The starting design was a 122-residue nanobody, modelled against a DUF1508 domain-containing protein from Kordia sp. SMS9. All structures and binding effects described here were predicted by computation, and none was measured.

Target sequence: MDEFRFRLLDTSGTVILSSSKHYVSEALAFAALQNAVHHYLHTTNGIDIKESSNGKWYFNVVDGQHNIVARRIEYFETQVLCQAEIDRVRTILETN

Starting nanobody: DVQLVESGGGSVQAGGSLRLSCAASGRTSSIYSMAWFRQAPGKEREFVVAIRWSDGRTSYADSVKGRFTISVDNAKDTVYLQMNSLKPEDTAVYYCAAEVESPGGFIFRDYWGLGTQVTVSS

The two are predicted to dock like this:
């Protein structure tokens, strides 16, 4: 049972974004990545910023039907820090 | 591609120890992480432990912390699972898994071994 997914790593090798699902092929995973980057990551409606029960912040990348397509599982102390990470992810994807 | 072969399974009395090995071959330079999972009859596969290839950072399931230790021999592309203080609840097929990074760096693929049986009798 071989499965593909997309992930974005920072320069230290830490996962900063992962697809919410696995795909049956590399091509499908890559198409899903391109779709998320071009259609969701750069839009206000494609980012779902959330506060956890502990008062920490995180975000998901969502499609037009509000299904989670990718997520950042790290929690941030404030909404401002969470937004800064969204901006960093967007910058990493634009330079690659 | 990556191939994974587990060994070291067997039967042991409760309180005993076993050491599992998982030898990786193929495109091993692209391995991002290695992990052990286990599945008991009639239950879902559950996470046991993972190790990040680059720096050795580990993550253990709560049920095995303090009893199981993962280690790596980079020269042999092999991970080990030292299982101490074994309990009947540890009885399962243990699967080695690897997450392998594509050359482009964005796409990752999971590879799985065929598993090795561990049986712990009371």
């Amino acid at each position: 049972m071989d499965e593909f997914r997309f992930r974005l790593l920072d320069t230290s090798g830490t996962v900063i974004l992962s697809s919410s699902k696995h795909y049956v092929s590399e091509a499908l995973a890559f198409a899903a990545l391109q779709n998320a980057v071009h259609h969701y990551l750069h839009t206000t409606n494609g980012i779902d910023i959330k506060e956890s029960s502990n008062g920490k912040w995180y975000f998901n990348v969502v499609d037009g039907q509000h299904n989670i397509v990718a997520r950042r599982i790290e929690y941030f102390e404030t909404q401002v820090l969470c937004q800064a990470e969204i901006d960093r992810v967007r910058t990493i994807l634009e330079t690659n | 591609d990556v191939q994974l072969v587990e060994s070291g399974g067997g039967s042991v009395q409760a309180g005993g120890s076993l050491r599992l090995s998982c030898a990786a071959s193929g495109r091993t330079s692209s391995i991002y992480s290695m992990a052990w999972f286990r599945q008991a009859p009639g239950k879902e596969r559950e996470f046991v432990v993972a190790i990040r290839w680059s720096d050795g950072r580990t993550s253990y399931a709560d049920s095995v912390k303090g009893r199981f230790t993962i280690s790596v021999d980079n020269a042999k592309d092999t991970v080990y699972l030292q299982m101490n203080s074994l309990k009947p609840e540890d009885t399962a097929v243990y699967y080695c898994a690897a997450e392998v990074e594509s050359p482009g760096g964005f796409i990752f693929r999971d590879y799985w071994g065929l598993g090795t049986q561990v049986t712990v009798s009371s």

Residues are numbered sequentially along each chain, without an antibody numbering scheme. The nanobody's CDR3 lay along a target strand, with F106, F108 and D110 making backbone hydrogen bonds to target R7, R5 and E3, respectively. I107 reached between target strand residues F4 and F6 and helix residues E26, A29 and F30. F106 packed against target L8, L33 and N96, and F108 against target R7 and L9.

Salt bridges joined E99 to target R5 and R7, R109 to target D2, and D110 to target R5. Y32 in CDR1 rested on target L9 and V15, and both it and R52 in CDR2 hydrogen-bonded to the backbone of target G13. Each mutant was built on, and compared with, the best design so far, called the reference.

## Mutant 1: D110Q and Y111R

D110Q with Y111R made no appreciable difference to predicted complex formation. Q110 kept the backbone bond to target E3 and removed a nearby like charge, but lost the salt bridge to target R5 and a hydrogen bond to target H22. R111, replacing a tyrosine that only grazed target D2, formed a salt bridge with target E3. These changes may have cancelled, and the starting design remained the reference.

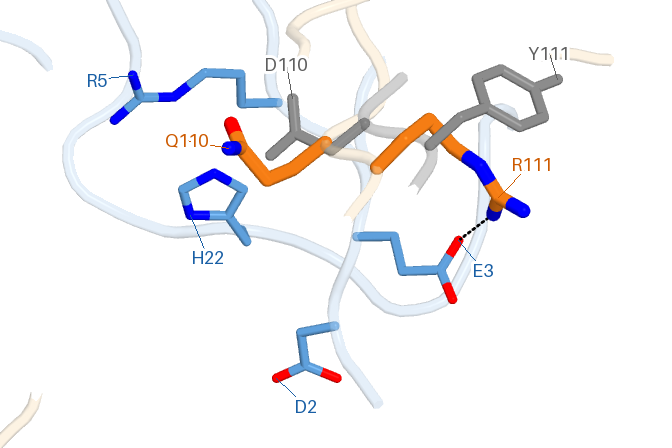
D110Q and Y111R near target D2, E3, R5 and H22, with old side chains gray, new ones orange and target residues blue. Only one of the repeated predictions is pictured each time, with dashes for its possible hydrogen bonds; the discussion ignores those that don't recur across predictions.

## Mutant 2: I107F and F108D

For predicted binding, I107F with F108D was strongly detrimental. No reliable pose emerged, so the new contacts were unknown. A phenyl ring may have fitted poorly between the target's strand and helix, while aspartate removed the ring that had covered target R7 and L9. Neither substitution was kept.

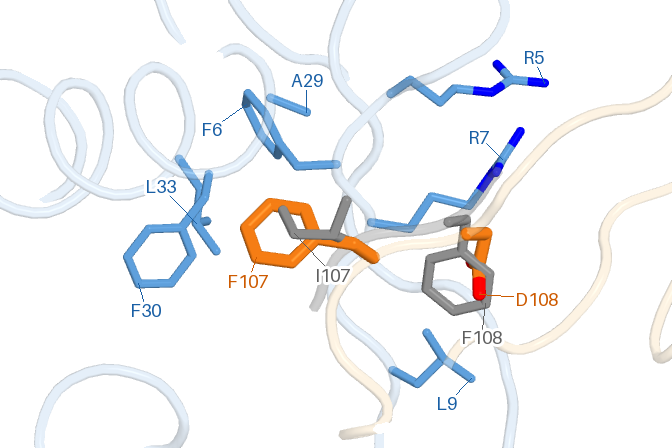
I107F and F108D near target R5, F6, R7, L9, A29, F30 and L33.

## Mutant 3: Y32I and Y111K

The Y32I/Y111K mutant was predicted to bind far worse, and could not be placed with confidence. Isoleucine lacked the ring and hydroxyl with which Y32 had met target L9, V15 and G13. Since Y111 had made little contact, position 32 was the likelier cause. The reference stood.

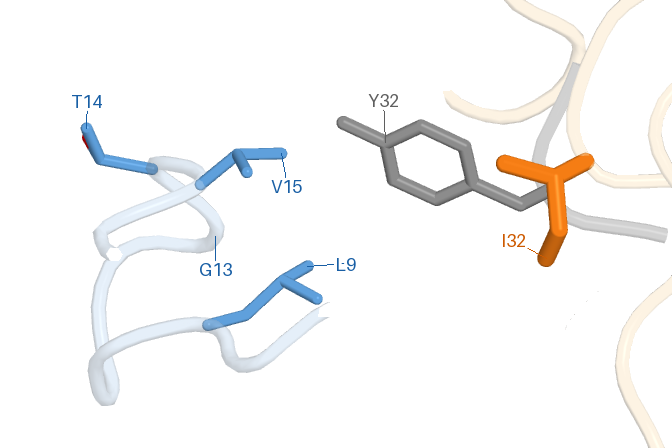
Y32I near target L9, G13, T14 and V15.

## Mutant 4: Y32L and E99W

With Y32L and E99W in place, the target was expected to be engaged far more weakly than by the reference. The binding geometry was unresolved. Leucine removed the CDR1 ring, and tryptophan removed the charge that had paired with target R5 and R7. Either loss could have mattered, and both substitutions were dropped.

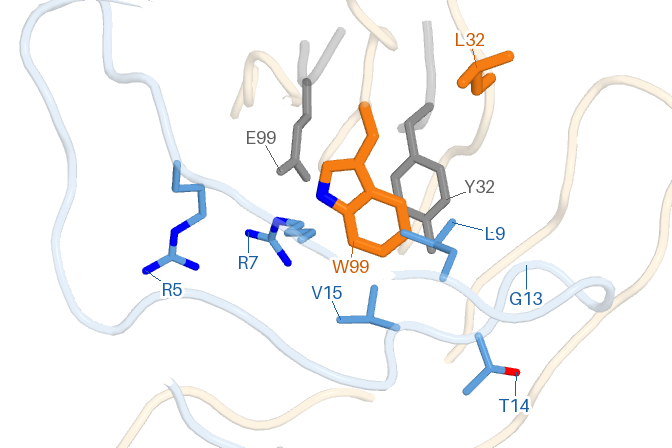
Y32L and E99W near target R5, R7, L9, G13, T14 and V15.

## Mutant 5: Y32R and R109N

Y32R with R109N brought a large predicted loss in complex formation, with no dependable pose. Arginine was plausibly a poor partner for nonpolar target L9 and V15. Asparagine could not preserve the salt bridge from R109 to target D2, and offered less surface to pack on target F4. The pair was discarded.

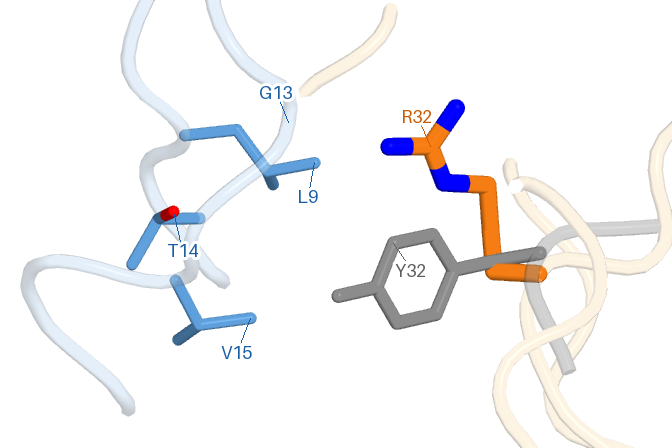
Y32R near target L9, G13, T14 and V15.

## Mutant 6: Y32F and F108Y

For predicted binding, Y32F with F108Y was beneficial. F32 gave up the hydrogen bond to target G13 and the packing on target L9, and lay against target R7 and V15. Y108 kept its backbone bond to target R5 and its packing on target R7, but also left target L9. Elsewhere, R109 lost contact with target D2.

Aromatic rings pack well against arginine, so flanking target R7 with both may have helped, although neither substitution was tested alone. This mutant became the reference.

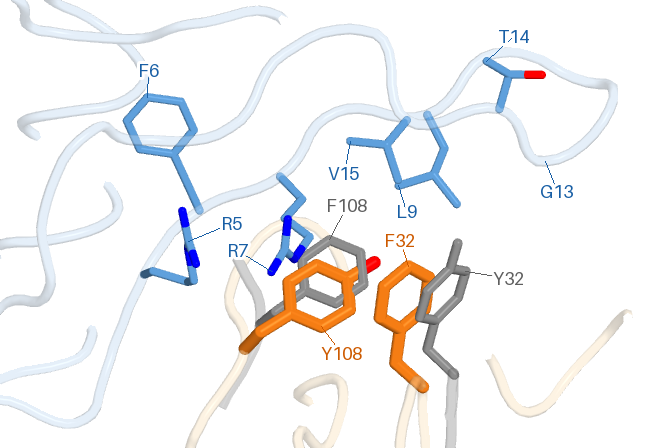
Y32F and F108Y near target R5, F6, R7, L9, G13, T14 and V15.

## Mutant 7: I107T and Y108W

The I107T/Y108W mutant probably bound far worse than the new reference, as the prediction gave it no settled position. Threonine put a smaller, polar group into the largely hydrophobic pocket lined by target F4, F6, A29 and F30. Tryptophan may also have been too bulky beside target R7. Neither was retained.

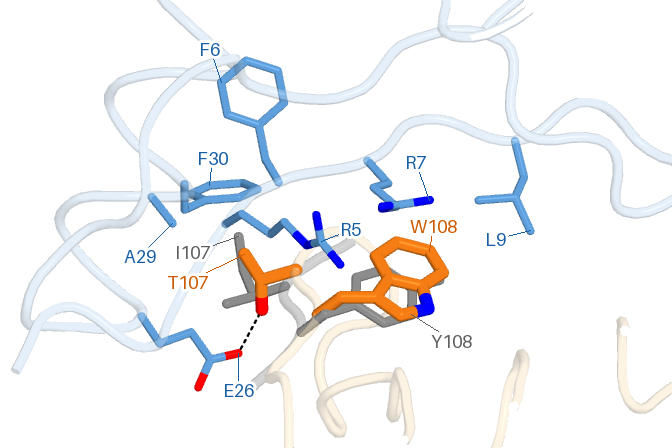
I107T and Y108W near target R5, F6, R7, L9, E26, A29 and F30.

## Mutant 8: S102D and D110R

With S102D and D110R in place, predicted engagement of the target was about equal to that of the reference. D102 brought a like charge close to target E26, which serine had scarcely reached. R110 kept the backbone bond and added a salt bridge to target E3, packing against it and target H22 while losing the hydrogen bond to the latter. Attraction may have offset repulsion, and the reference was unchanged.

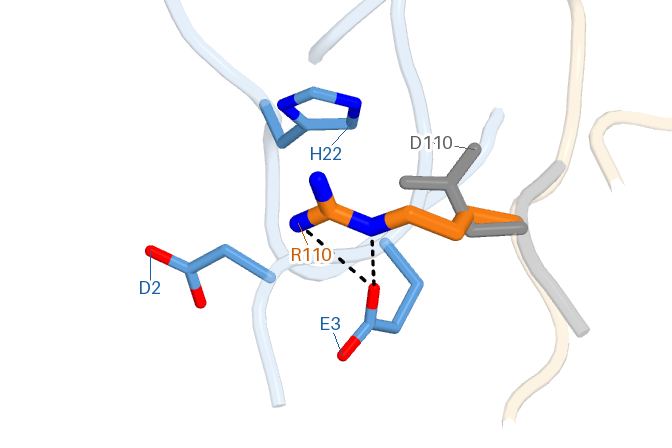
D110R near target D2, E3 and H22.

## Mutant 9: E99G and S102A

E99G with S102A caused a large loss in predicted complex formation and left the pose uncertain. Glycine removed the salt bridge to target R7 and may have loosened the loop. S102 had only brushed target E26, making its replacement the less likely cause. Both substitutions were set aside.

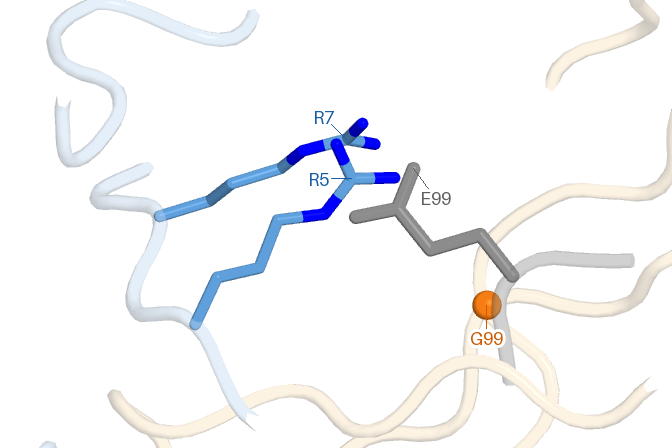
E99G near target R5 and R7.

## Mutant 10: I107Y and Y108L

For modelled binding, I107Y with Y108L was severely detrimental, and no credible complex was obtained. Tyrosine demanded more room than isoleucine between target F6 and F30, while leucine offered no flat ring to target R7. The two effects could not be separated, and the reference stood.

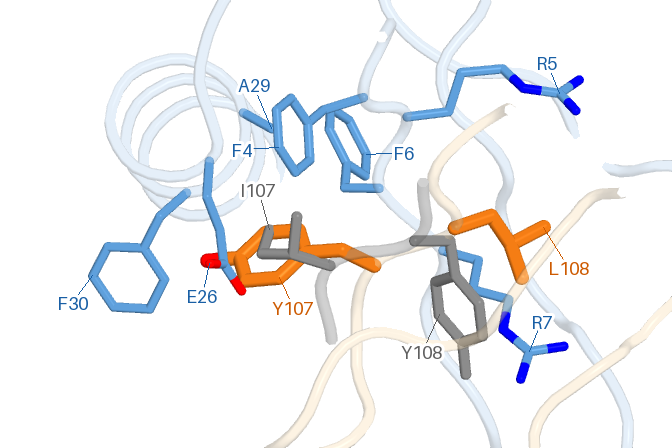
I107Y and Y108L near target F4, R5, F6, R7, E26, A29 and F30.

## Mutant 11: E99Y and Y108F

The E99Y/Y108F mutant was expected to bind far worse and had no well-defined pose. Phenylalanine at 108 had been compatible with a pose in the starting design, which directed suspicion to the lost salt bridge between E99 and target R7. The mutant was not carried forward.

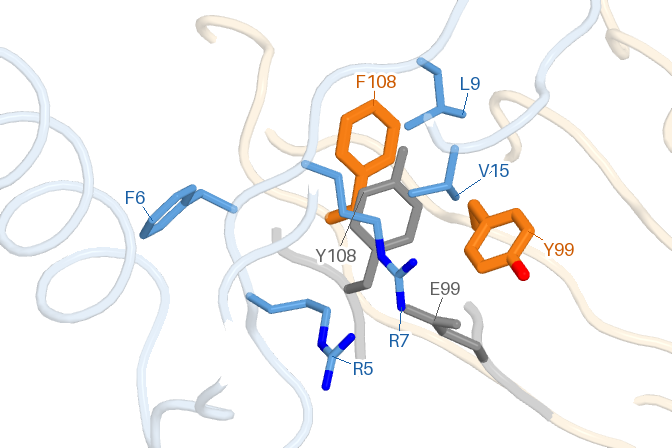
E99Y and Y108F near target R5, F6, R7, L9 and V15.

## Mutant 12: F106G and Y108F

With F106G and Y108F in place, the target was predicted to be engaged less well than by the reference. G106 kept the backbone bond to target R7 but had no side chain to pack on target L8 and L33. F108 reproduced the contacts of Y108. The lost packing was the visible difference, though the missing hydroxyl may also have counted. Neither substitution was kept.

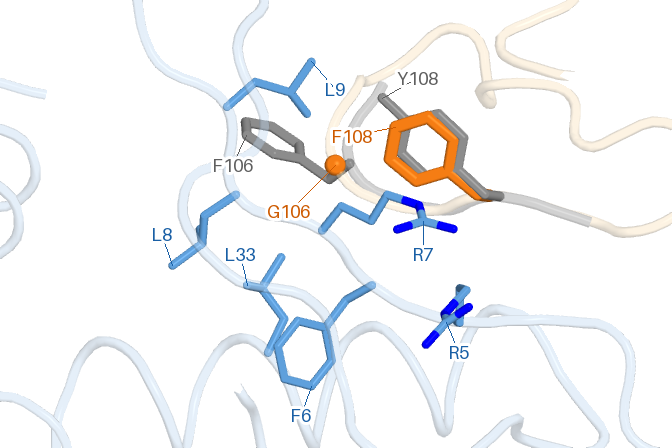
F106G and Y108F near target R5, F6, R7, L8, L9 and L33.

## Mutant 13: Y108F and D110T

Y108F with D110T produced a predicted loss in complex formation. F108 regained packing on target L9, but F32 lost its contact with target R7. T110 kept the backbone bond to target E3 and lost the hydrogen bond to target H22. That bond had also disappeared in mutants 1 and 8 without net cost, so weaker packing around target R7 was a plausible explanation. The reference stood.

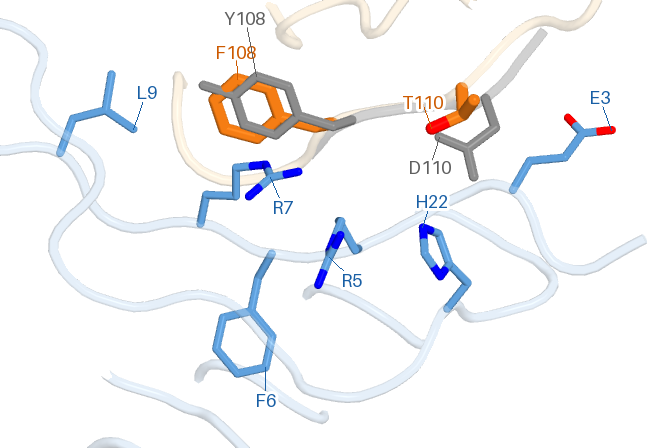
Y108F and D110T near target E3, R5, F6, R7, L9 and H22.

## Mutant 14: I107Q and Y108E

For predicted binding, I107Q with Y108E was highly detrimental, yielding no trustworthy pose. Glutamine placed a polar amide where isoleucine had met target F4, F6 and F30. Glutamate might in principle have paired with target R7, but it sacrificed the aromatic packing there. Both were rejected.

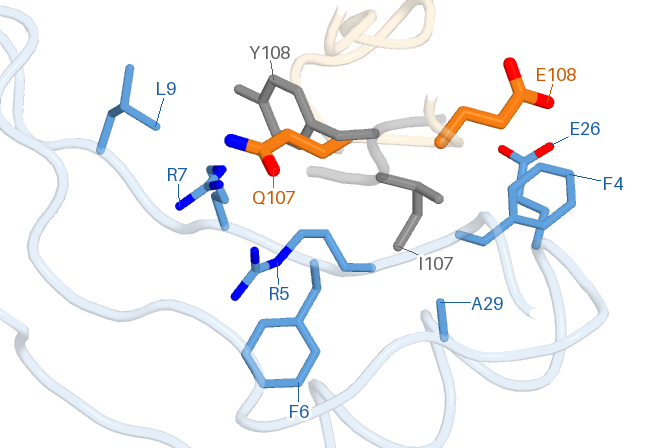
I107Q and Y108E, with the mutant laid onto the earlier design's pose, near target F4, R5, F6, R7, L9, E26 and A29.

## Mutant 15: S102L and F106R

The S102L/F106R mutant was predicted to bind better. L102 packed against target F4 and E26, where serine had made almost no contact. R106 preserved the backbone bond to target R7 and the packing on target L8 and L33, presumably through its long aliphatic segment. The added leucine contacts offered the simplest explanation, but arginine may have contributed. Both substitutions entered the reference.

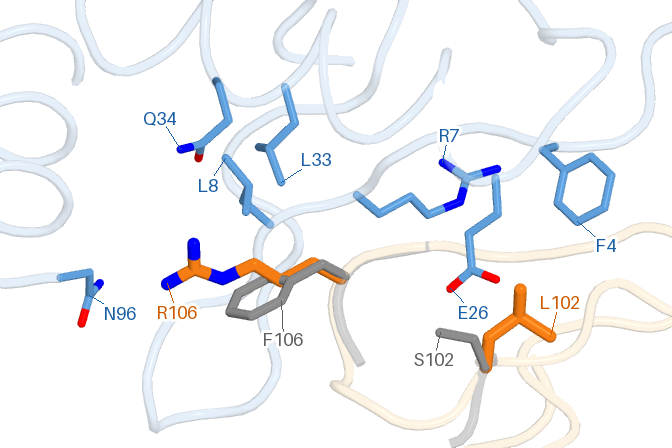
S102L and F106R near target F4, R7, L8, E26, L33, Q34 and N96.

## Mutant 16: L102V and R109S

With L102V and R109S in place, computed engagement of the target fell far below that of the reference. V102 still packed on target F4 and E26. S109 still touched target F4, but lost the packing and salt bridge that R109 had by then established with target E3. This pointed to position 109, without clearing the shorter valine. Neither was adopted.

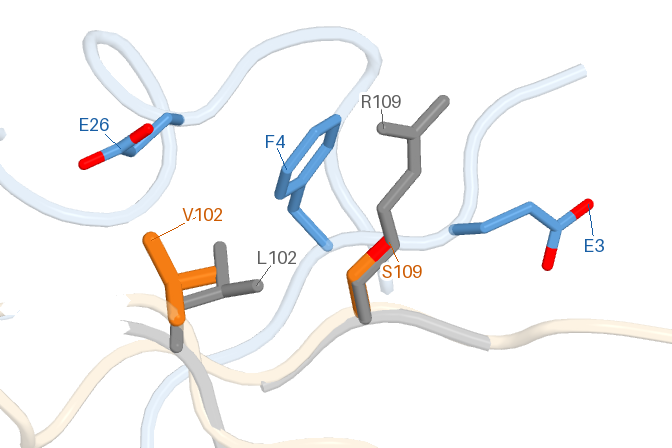
L102V and R109S near target E3, F4 and E26.

## Mutant 17: S33T and I107L

S33T with I107L left predicted complex formation essentially unchanged. Neither serine nor threonine at 33 made steady contact with the target. L107 lost target F4 but retained target F6, E26, A29 and F30, suggesting that the pocket accepted another aliphatic side chain of the same size. The reference kept S33 and I107.

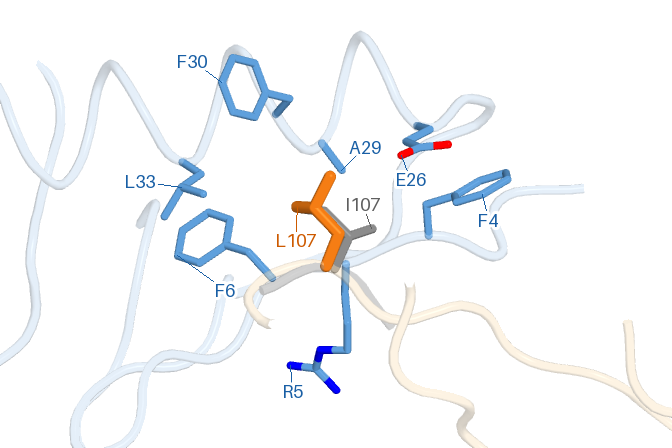
I107L near target F4, R5, F6, E26, A29, F30 and L33.

## Mutant 18: R106D and I107Y

For predicted binding, R106D with I107Y was strongly detrimental. D106 kept the backbone bond to target R7 and touched target L8, but no longer reached target L33. Y107 gained target L33 and lost target F4. Leucine had lost that same contact at no net cost, so the likelier problems were a bulky, polar ring in the pocket or a short, charged group beside the target's leucines. The reference stood.

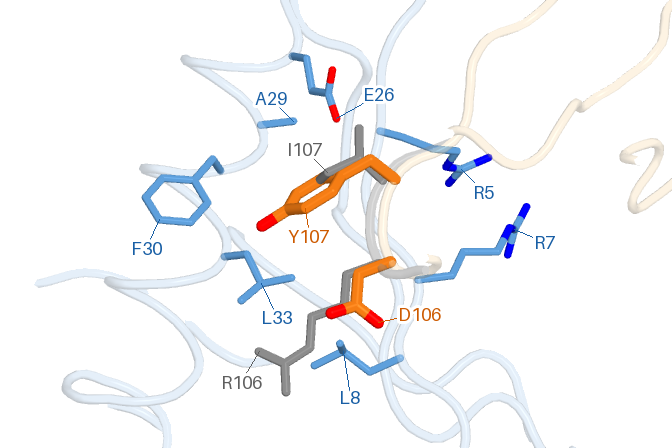
R106D and I107Y near target R5, R7, L8, E26, A29, F30 and L33.

## Mutant 19: G105L and Y108T

The G105L/Y108T mutant was expected to bind far worse, and its placement was unreliable. G105 had hardly touched target R7, but glycine may have allowed a loop shape that leucine could not adopt. Threonine also removed the ring lying against target R7. Neither substitution was kept.

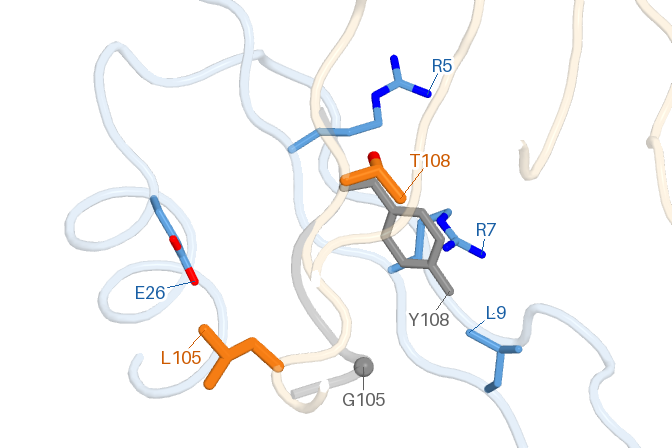
G105L and Y108T near target R5, R7, L9 and E26.

## The resulting design

Mutant 15 was the best design overall, carrying Y32F, S102L, F106R and F108Y. It was predicted to bind far better than the starting nanobody, with moderate confidence in the modelled interface.

Final nanobody: DVQLVESGGGSVQAGGSLRLSCAASGRTSSIFSMAWFRQAPGKEREFVVAIRWSDGRTSYADSVKGRFTISVDNAKDTVYLQMNSLKPEDTAVYYCAAEVELPGGRIYRDYWGLGTQVTVSS

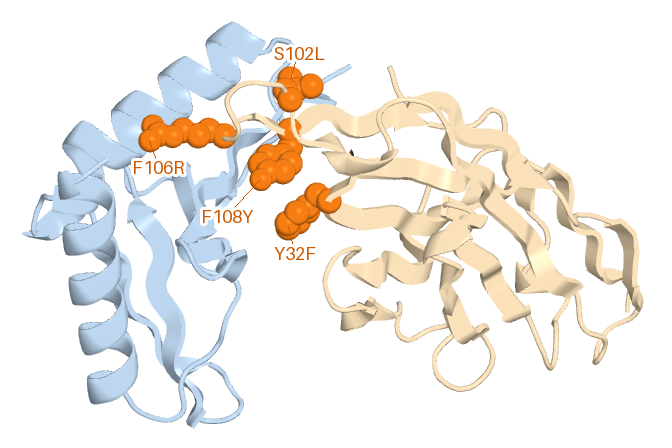
The whole final complex, with the target pale blue, the binder pale orange and side chains that differ from the start as orange spheres.

## What the target wanted from a binder

The predictions favored a CDR3 paired through the backbone of positions 106, 108 and 110 with target R7, R5 and E3. Around target R7, they favored phenylalanine at 32, tyrosine at 108 and glutamate at 99. The pocket between the target's strand and helix suited isoleucine or leucine at 107. Leucine at 102 covered target F4 and E26, a large side chain at 106 reached target L8 and L33, and arginine at 109 paired with target E3. The side chain at 110 appeared more flexible in its requirements, accepting glutamine or arginine in the combinations tried.

Because substitutions came in pairs, the warnings were inferences. The predictions argued against nonaromatic residues at 32 or 108, tryptophan at 108, aromatic or polar residues at 107, glycine or aspartate at 106, and removal of the charge at 99 or 109.